Designing a nanobody against a WbuC family cupin

The chemical problem at this site was to grip a mixed surface of loops and helices, where acidic side chains, exposed backbone and aromatic rings lay close together. Covering polar groups like these costs them their water, and a binder has to offer something in return. The target was a WbuC family cupin fold metalloprotein from Gammaproteobacteria. All structures and changes in binding described here were predicted, not measured.

Target sequence: MSEPCHRLAVGLQPDTYIPPHRHLCADKAETLLVLQGRIGLLLFAEDGTLEQTRLLEAGGDCLGVDLAPGQFHALVVLQPDSILFECKAGPYRPLIEAEQAAWAPREGEAGGADYLVWMKSHFAS

Starting nanobody: QVQLVESGGGLVQAGGSLRLSCAASGSIGRFLAMGWYRQAPGKQRELVATIFSAGRTNYADSVKGRFTISRDNAKNTVYLQMNSLKPEDTAVYYCRHRVIRSGELLDYWGQGTQVTVSS

Here is the predicted structure of the unmutated complex.
């Protein structure tokens, strides 16, 4: 029997701040698919330097991504009522300290809204 | 133009203490975070400590309980008090300021200061 698979579909709004994070378990590659709407993906170096962005869009050129273990990433919601599906190996567990970005605001922390504006700026059309 | 000026590095025996300072020269806007990174020879640069504008601090596991980050808002200066130093703490220590201004993230790094801990 293979390990349990965590699967989640979640509705997201443009003011949702999803702090940068990573998954360190070696078998926790993560698949993300946008089922509805538009979501921007940002990939960061270990020190928080932005390395890459990718637009994920239902019905567009790119609707999803596979993320390797250890990759710092964030998601920004670019269209109201976007729906994200995620899938990764193993049972759900909360992020540990080493999986949270030490260079970015936590959820609800002062500065989070400004950081979100900055992250979204990479996807302005 | 913003420049970060580090000071306080040097040579110290194991068990000793040092205090690093990093002052920002010039106008920097509203800071998001200030912090310290370090890089030992042959290793990747790693986070040591961060202090956020709201006062939350974050420390690498290897320095918790021994190092304390603090700031002086009046001087735009961040400090790292390093106690109970070990040879493993030998590295170049870099100051980092992250500033948000008009939706733009400005990321400033210092030139680095050498800390050497002899056994």
């Amino acid at each position: 029997m293979s390990e349990p698979c965590h699967r989640l579909a979640v509705g997201l709004q443009p003011d949702t701040y999803i702090p940068p994070h990573r998954h360190l378990c070696a078998d926790k590659a993560e698949t993300l698919l946008v089922l509805q709407g538009r979501i921007g993906l940002l990939l960061f170096a270990e020190d928080g330097t932005l390395e890459q962005t990718r637009l994920l869009e239902a019905g567009g050129d790119c609707l999803g991504v596979d993320l390797a273990p250890g990759q710092f990433h964030a998601l920004v919601v670019l269209q109201p009522d976007s729906i994200l599906f995620e899938c990764k190996a193993g049972p759900y567990r909360p992020l540990i300290e080493a999986e949270q970005a030490a260079w970015a605001p936590r959820e609800g922390e002062a500065g989070g809204a400004d950081y979100l504006v900055w992250m979204k700026s990479h996807f302005a059309s | 133009q913003v420049q970060l000026v580090e000071s306080g590095g040097g040579l110290v025996q194991a068990g000793g203490s040092l205090r690093l300072s990093c002052a920002a020269s010039g106008s920097i806007g509203r800071f998001l975070a200030m912090g310290w990174y370090r890089q030992a020879p042959g290793k990747q640069r790693e986070l040591v400590a961060t202090i956020f504008s709201a006062g939350r601090t974050n420390y690498a596991d290897s320095v918790k309980g021994r190092f304390t980050i603090s700031r002086d808002n009046a001087k735009n200066t961040v400090y790292l008090q390093m106690n109970s130093l070990k040879p493993e703490d030998t590295a170049v220590y870099y100051c980092r300021h992250r500033v948000i201004r008009s939706g733009e993230l400005l990321d400033y790094w210092g030139q680095g200061t050498q800390v050497t801990v002899s056994s």

Numbering is sequential along each chain and follows no antibody scheme. Every edit was made in the nanobody, and each step was compared with the working design, the best one up to that point.

Step 1 put tryptophan in place of Arg98 and serine in place of Gly103, both in CDR3. Arg98 had hydrogen-bonded to the backbone of target Trp103, while Gly103 grazed target Val117, Trp118 and Ser121. The variant ranked far worse, and the model could not place it reliably. A rigid indole may have been unable to replace arginine's long, flexible hydrogen-bond donor, though the serine could also have contributed.

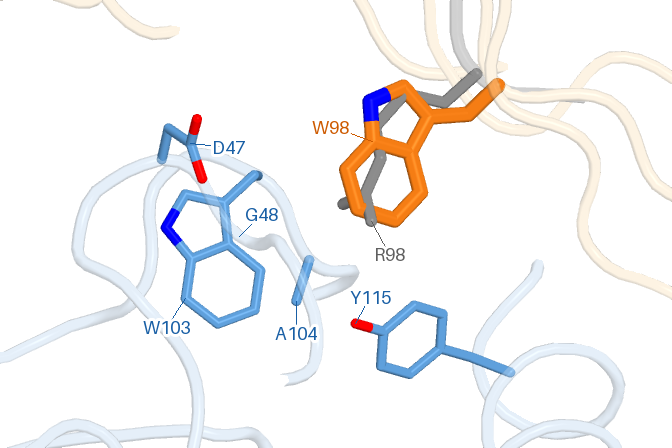
Tryptophan in place of Arg98 near target Gly48 and Trp103, with the old side chain gray, the new one orange and target residues blue. Each close-up shows one of several predicted models, with close polar atoms joined by dashes; a bond that most other predictions lack is treated as absent in the text.

Step 2 tried arginine in place of Gly103 and aspartate in place of Glu104, a CDR3 residue that only brushed target Trp118. The ranking hardly moved, and neither edit was kept. Arg103 rested against target Val117, Asp104 stayed marginal, and the binder's Ala54 gained contact with target Glu109. These additions apparently counted for little.

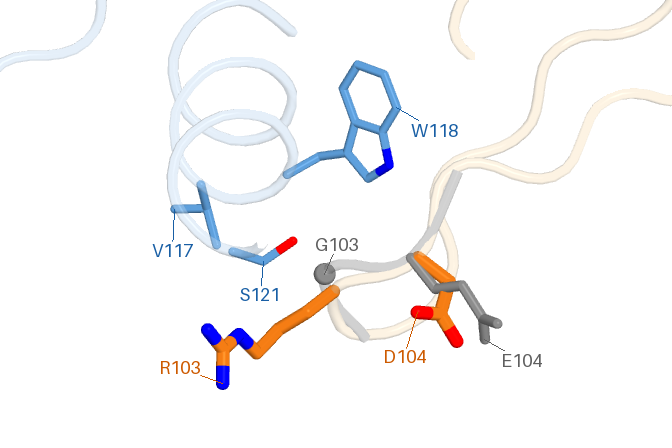
Arginine in place of Gly103 and aspartate in place of Glu104, with target Val117, Trp118 and Ser121.

In step 3, phenylalanine in place of Leu32 accompanied leucine in place of the backbone-binding Arg98. Leu32, in CDR1, had nestled against target Pro105, Gly111 and Tyr115. The calculation strongly disfavored the pair and gave no trustworthy complex. Leucine's side chain cannot donate a hydrogen bond, and the phenylalanine may have been too bulky.

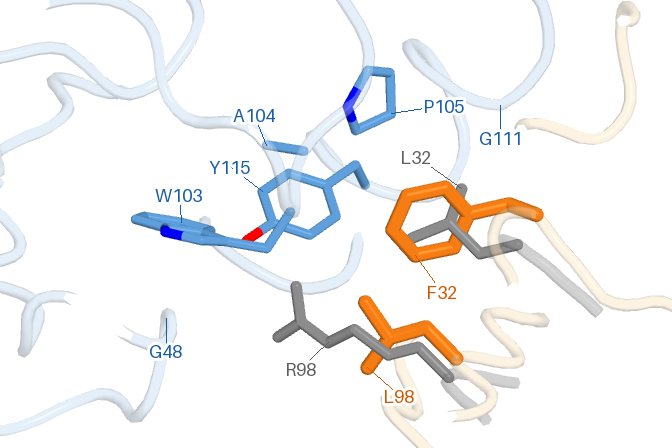
Phenylalanine in place of Leu32 and leucine in place of Arg98, with target Trp103, Pro105 and Tyr115.

Step 4 used lysine in place of Arg56 and tyrosine in place of the peripheral Glu104. From CDR2, Arg56 had formed a salt bridge with target Glu109 and lain against target Arg106 despite their like charges. This design was expected to be a much weaker binder, and its position was uncertain. Lysine kept the charge, so either arginine's flat guanidinium mattered or the tyrosine was poorly tolerated.

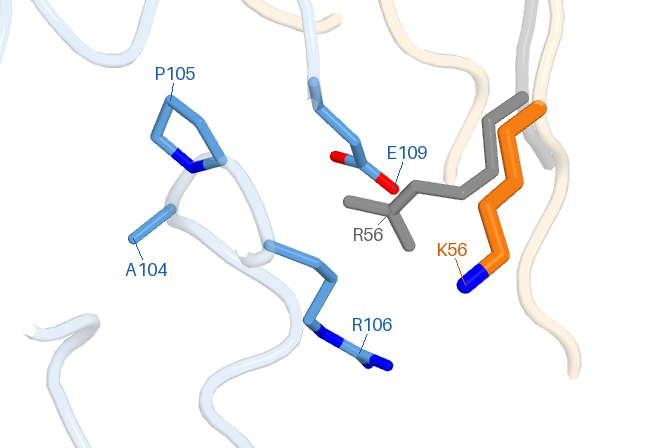
Lysine in place of Arg56, with target Arg106 and Glu109.

Step 5 combined glutamate in place of Asn58 with leucine in place of Gly103. Asn58, in CDR2, had lightly touched target Glu97 and Ala102. The result ranked worse, with no dependable binding geometry. Repulsion between the new carboxylate and target Glu97 was one plausible cause.

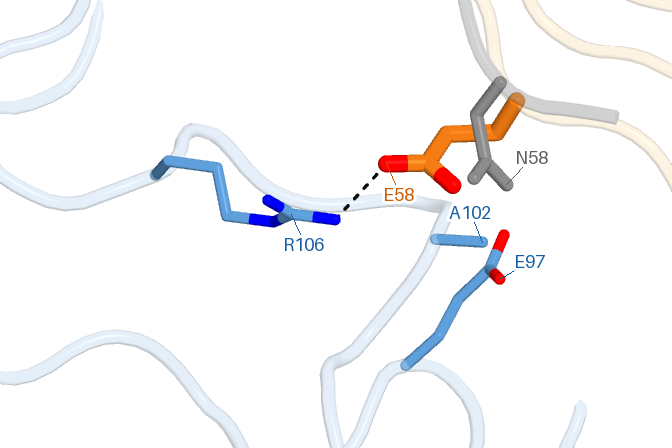
Glutamate in place of Asn58, with target Glu97, Ala102 and Arg106.

Step 6 introduced leucine in place of Asn58 and phenylalanine in place of Leu105, a CDR3 residue that had leaned on target Trp118. By the model, this variant was less likely to bind. Yet Leu58 met target Glu97, Gln100 and Ala102, and Phe105 reached target Tyr115 and Trp118. The binder's Lys64 also gained a salt bridge to target Glu97, and its Arg98 settled against target Trp103. The added contacts did not explain the loss.

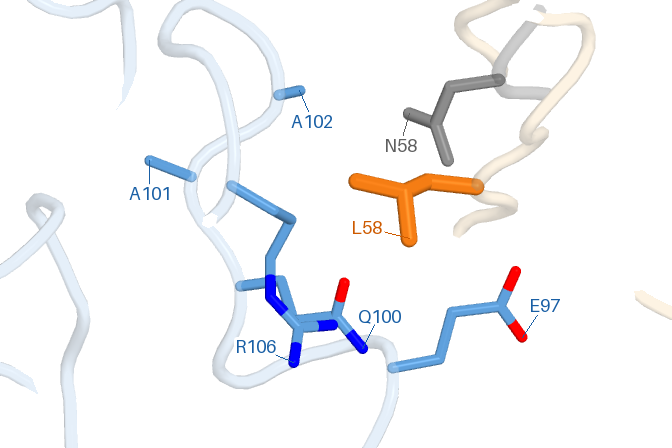
Leucine in place of Asn58, with target Glu97, Gln100 and Ala102.

Step 7 put serine in place of Ala54 in CDR2 and valine in place of Arg101 in CDR3. Ala54 had just reached target Ala110, and Arg101 had no lasting partner. The pair ranked better and became the working design. Ser54 sat against target Glu109 and hydrogen-bonded to it, while Val101 made no consistent contact. A small hydroxyl suits a nearby carboxylate, which could explain the gain, but the edits were not tested separately.

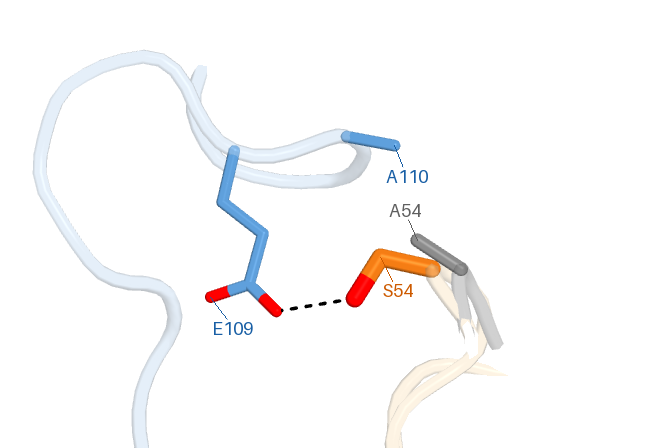
Serine in place of Ala54, with target Glu109 and Ala110.

Step 8 tried serine in place of Arg56 and phenylalanine in place of Leu105, beside target Trp118. By now Arg56 bonded to the backbone of target Ala104 as well as pairing with target Glu109. The variant was heavily disfavored by the calculation, which found no convincing placement. Serine probably lacked the reach and charge for those interactions, and the phenylalanine may have added to the cost.

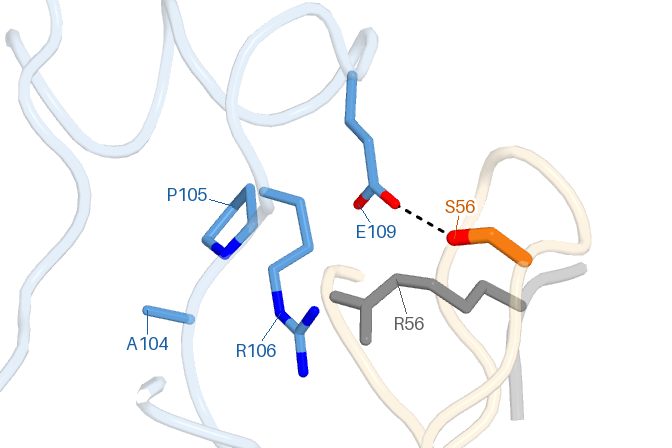
Serine in place of Arg56, with target Ala104, Arg106 and Glu109.

Step 9 paired valine in place of Ile100 with phenylalanine in place of Leu105. The old CDR3 residues had touched target Asp114 and Trp118, respectively. Much weaker binding was predicted, and the new contacts could not be trusted. Shrinking one side chain while enlarging the other may have spoiled the fit along the target helix.

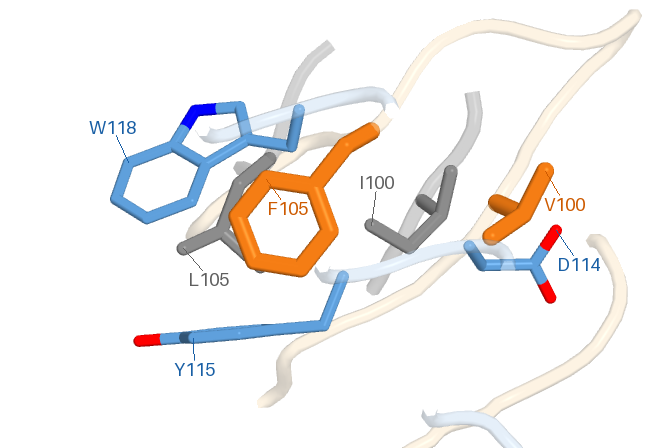
Valine in place of Ile100 and phenylalanine in place of Leu105, with target Asp114, Tyr115 and Trp118.

Step 10 put tyrosine in place of Ile100, against target Asp114, and aspartate in place of Glu104, at the edge of target Trp118. The calculation favored this design, and both edits were carried forward. Tyr100 kept the contact with target Asp114, reached target Trp118 and hydrogen-bonded to the backbone of target Tyr115, while Asp104 remained peripheral. Elsewhere in the binder, Arg98 gained a bond to the backbone of target Gly48, Ser54 met target Ala110, Leu105 met target Tyr115, and Leu32 lost touch with target Gly111. Tyrosine's ring and hydroxyl seemed well matched to this helix, although a contribution from the aspartate could not be excluded.

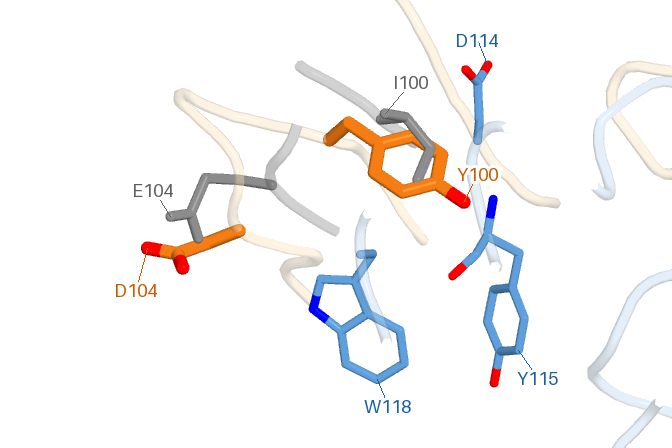
Tyrosine in place of Ile100 and aspartate in place of Glu104, with target Asp114, Tyr115 and Trp118.

Step 11 brought aspartate in place of Ser102, a CDR3 residue without a stable target contact, and arginine in place of Gly103, which skimmed target Trp118 and Ser121. The variant was expected to be a stronger binder and became the working design. Asp102 found no regular partner and Arg103 skimmed the same residues, so the contacts left the improvement unexplained.

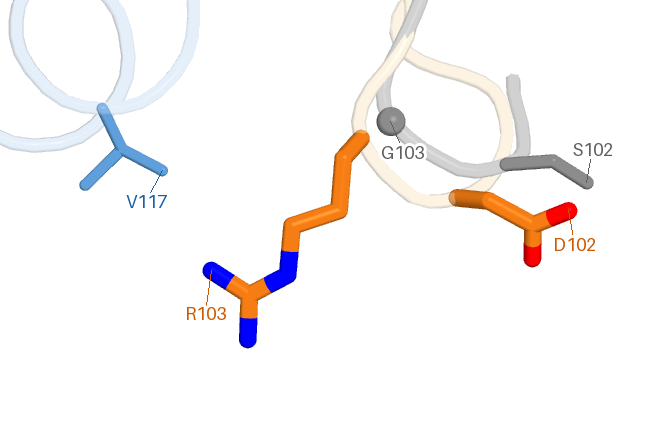
Aspartate in place of Ser102 and arginine in place of Gly103, with target Val117.

Step 12 tested isoleucine in place of Ser54, the hydrogen-bond partner of target Glu109, and leucine in place of the lightly engaged Arg103. It ranked far worse. Ile54 still touched target Glu109 but lost the hydrogen bond and the contact with target Ala110. Leu103 only grazed target Val117 and Trp118, and the binder's Arg98 let go of target Gly48. Covering a carboxylate with hydrocarbon was likely part of the penalty.

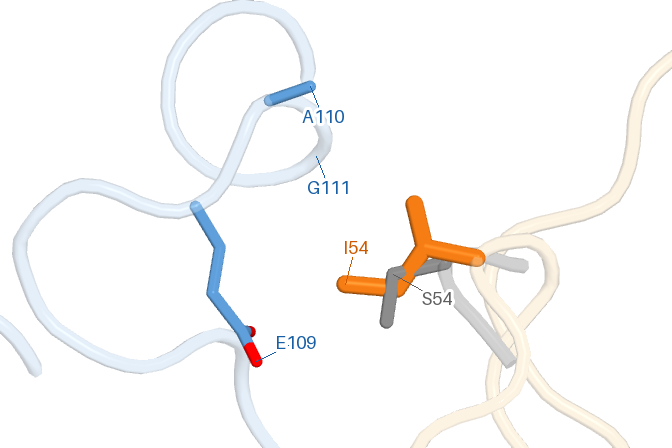
Isoleucine in place of Ser54, with target Glu109, Ala110 and Gly111.

Step 13 put serine in place of Ala33 in CDR1 and isoleucine in place of Thr57 in CDR2, neither of which had consistently touched the target. Predicted binding was essentially unchanged, so the working design stood. The new side chains also stayed out of the interface, which probably explained the indifference.

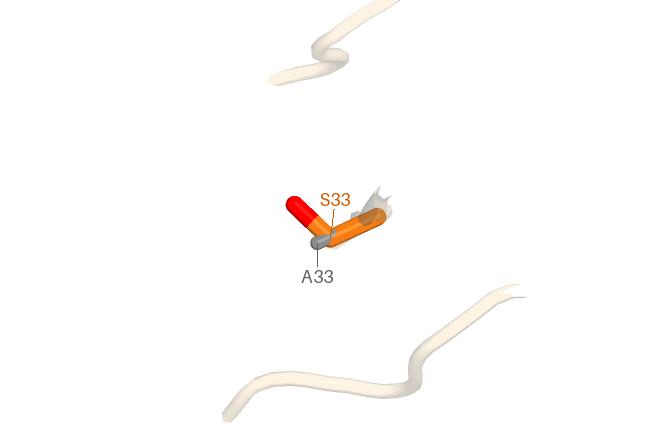
Serine in place of Ala33, with no target residue near enough to draw.

Step 14 used isoleucine in place of both Tyr100 and Arg103. The tyrosine had engaged target Asp114, Tyr115 and Trp118, with the arginine at the helix's fringe. The model judged this variant much less likely to bind. Ile100 retained only target Asp114, while Ile103 met target Val117. The binder's Ser54 lost target Ala110, and its Arg98 lost the bond to target Gly48. This reversal of contacts gained in step 10 supported a role for the tyrosine without isolating it.

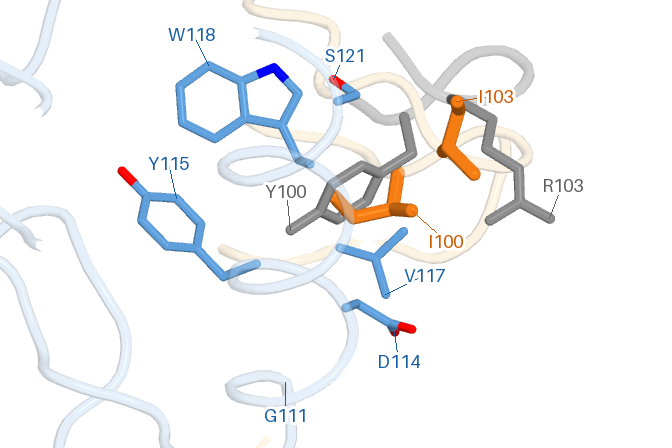
Isoleucine in place of Tyr100 and Arg103, with target Asp114, Tyr115, Val117 and Trp118.

Step 15 combined aspartate in place of Ser54, next to target Glu109 and Ala110, with phenylalanine in place of Leu105, against target Tyr115 and Trp118. The design ranked far worse and had no reliable orientation. Aspartate would have set one negative charge against another, and Phe105 had again appeared in a losing pair, so either could have been responsible.

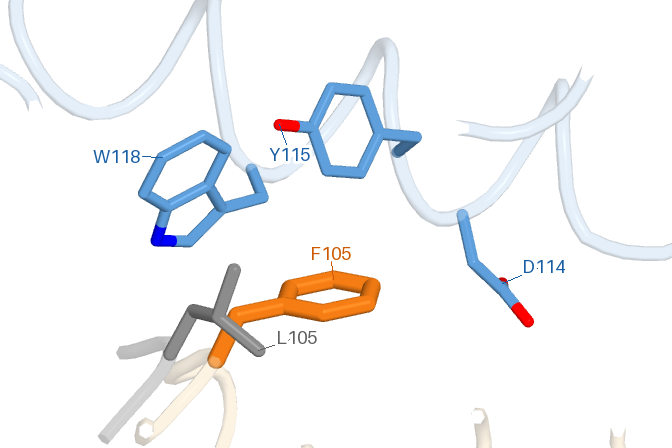
Phenylalanine in place of Leu105, with target Asp114, Tyr115 and Trp118.

Step 16 put glutamate in place of Phe52 and tyrosine in place of Leu105. Phe52, in CDR2, had covered target Trp103 and Ala104. A far weaker binder was expected, and no credible complex emerged. Exchanging a nonpolar ring for a charge probably undermined that patch, and the tyrosine may have crowded the target helix.

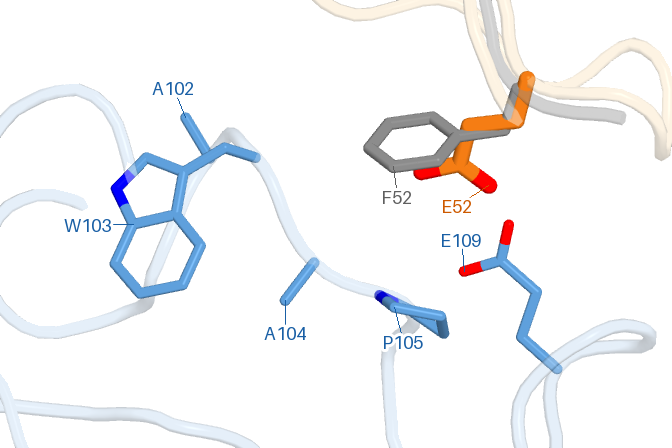
Glutamate in place of Phe52, laid onto the earlier design's pose, with target Trp103 and Ala104.

Step 17 tried methionine in place of Arg98, which bonded to the backbone of target Gly48 and Trp103, and serine in place of Leu105, which lay on the target's aromatic rings. The calculation sharply disfavored it and left its placement unresolved. Methionine offered length without a donor and serine offered little nonpolar surface, so both edits plausibly hurt.

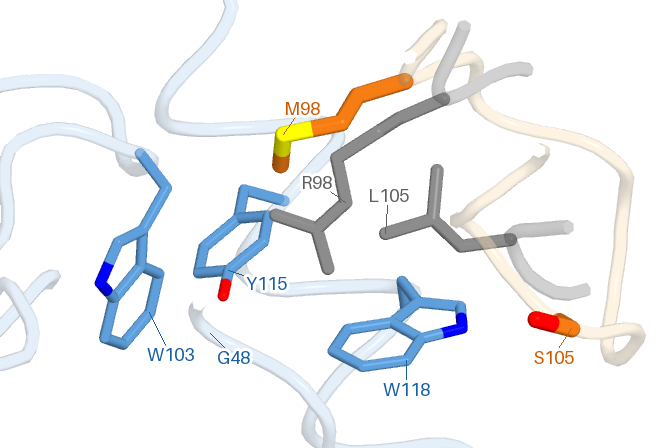
Methionine in place of Arg98 and serine in place of Leu105, with target Gly48, Trp103, Tyr115 and Trp118.

Step 18 introduced lysine in place of Arg96 and valine in place of Tyr100. Arg96, in CDR3, had hydrogen-bonded to the backbone of target Asp47, while Tyr100 held the target helix. The variant ranked far worse, without a dependable structure for the complex. Valine lacked tyrosine's reach and hydroxyl, which may have been enough to explain the loss, so the effect of lysine remained unknown.

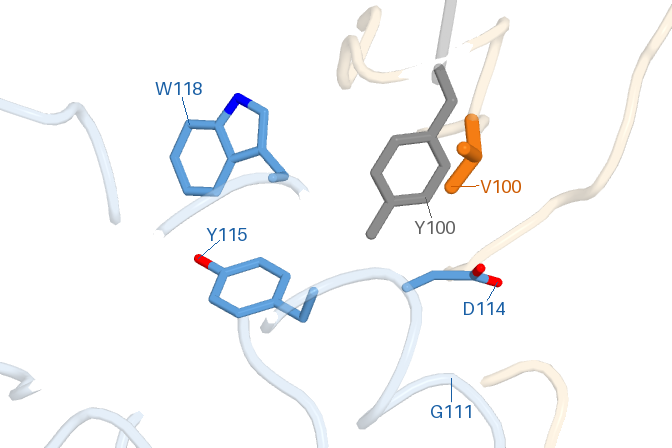
Valine in place of Tyr100, with target Asp114, Tyr115 and Trp118.

The best design overall came from step 11: QVQLVESGGGLVQAGGSLRLSCAASGSIGRFLAMGWYRQAPGKQRELVATIFSSGRTNYADSVKGRFTISRDNAKNTVYLQMNSLKPEDTAVYYCRHRVYVDRDLLDYWGQGTQVTVSS

It carried Ser54, Tyr100, Val101, Asp102, Arg103 and Asp104, ranked far better than the starting nanobody, and had a confidently predicted interface.

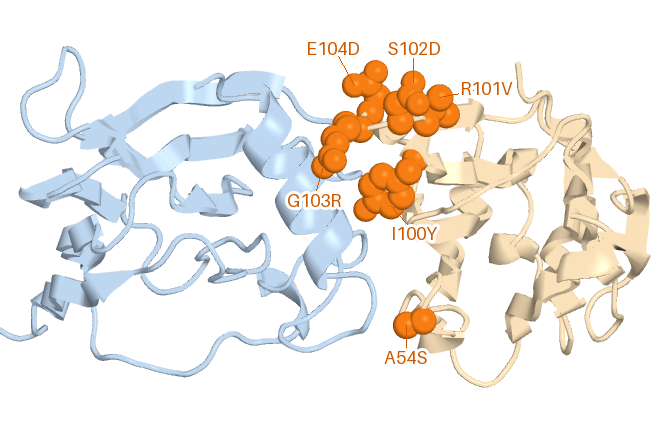
The whole final complex, with the target pale blue, the binder pale orange and side chains that differ from the start as orange spheres.

Taken together, the predictions favored a binder with a small hydrogen-bond donor at position 54 for target Glu109, and with tyrosine at 100 and leucine at 105 against target Tyr115 and Trp118. They favored keeping the binder's Arg56 for its salt bridge and backbone bond, Arg98 and perhaps Arg96 for exposed target backbone, and Leu32 and Phe52 for nonpolar packing. The binder's Arg30 and Lys64 formed salt bridges with target Asp114 and Glu97, respectively, but were never varied. Its Asp102 and Arg103 were favored as a pair, for no visible reason.

Because edits always came in pairs, the warnings were less certain for any single residue. The calculation disfavored designs that replaced the binder's Arg56, Arg96 or Arg98, put acids at 52, 54 or 58, put isoleucine at 54, shortened the side chain at 100, or swapped Leu105 for an aromatic residue or serine. Extra contacts alone did not ensure stronger predicted binding.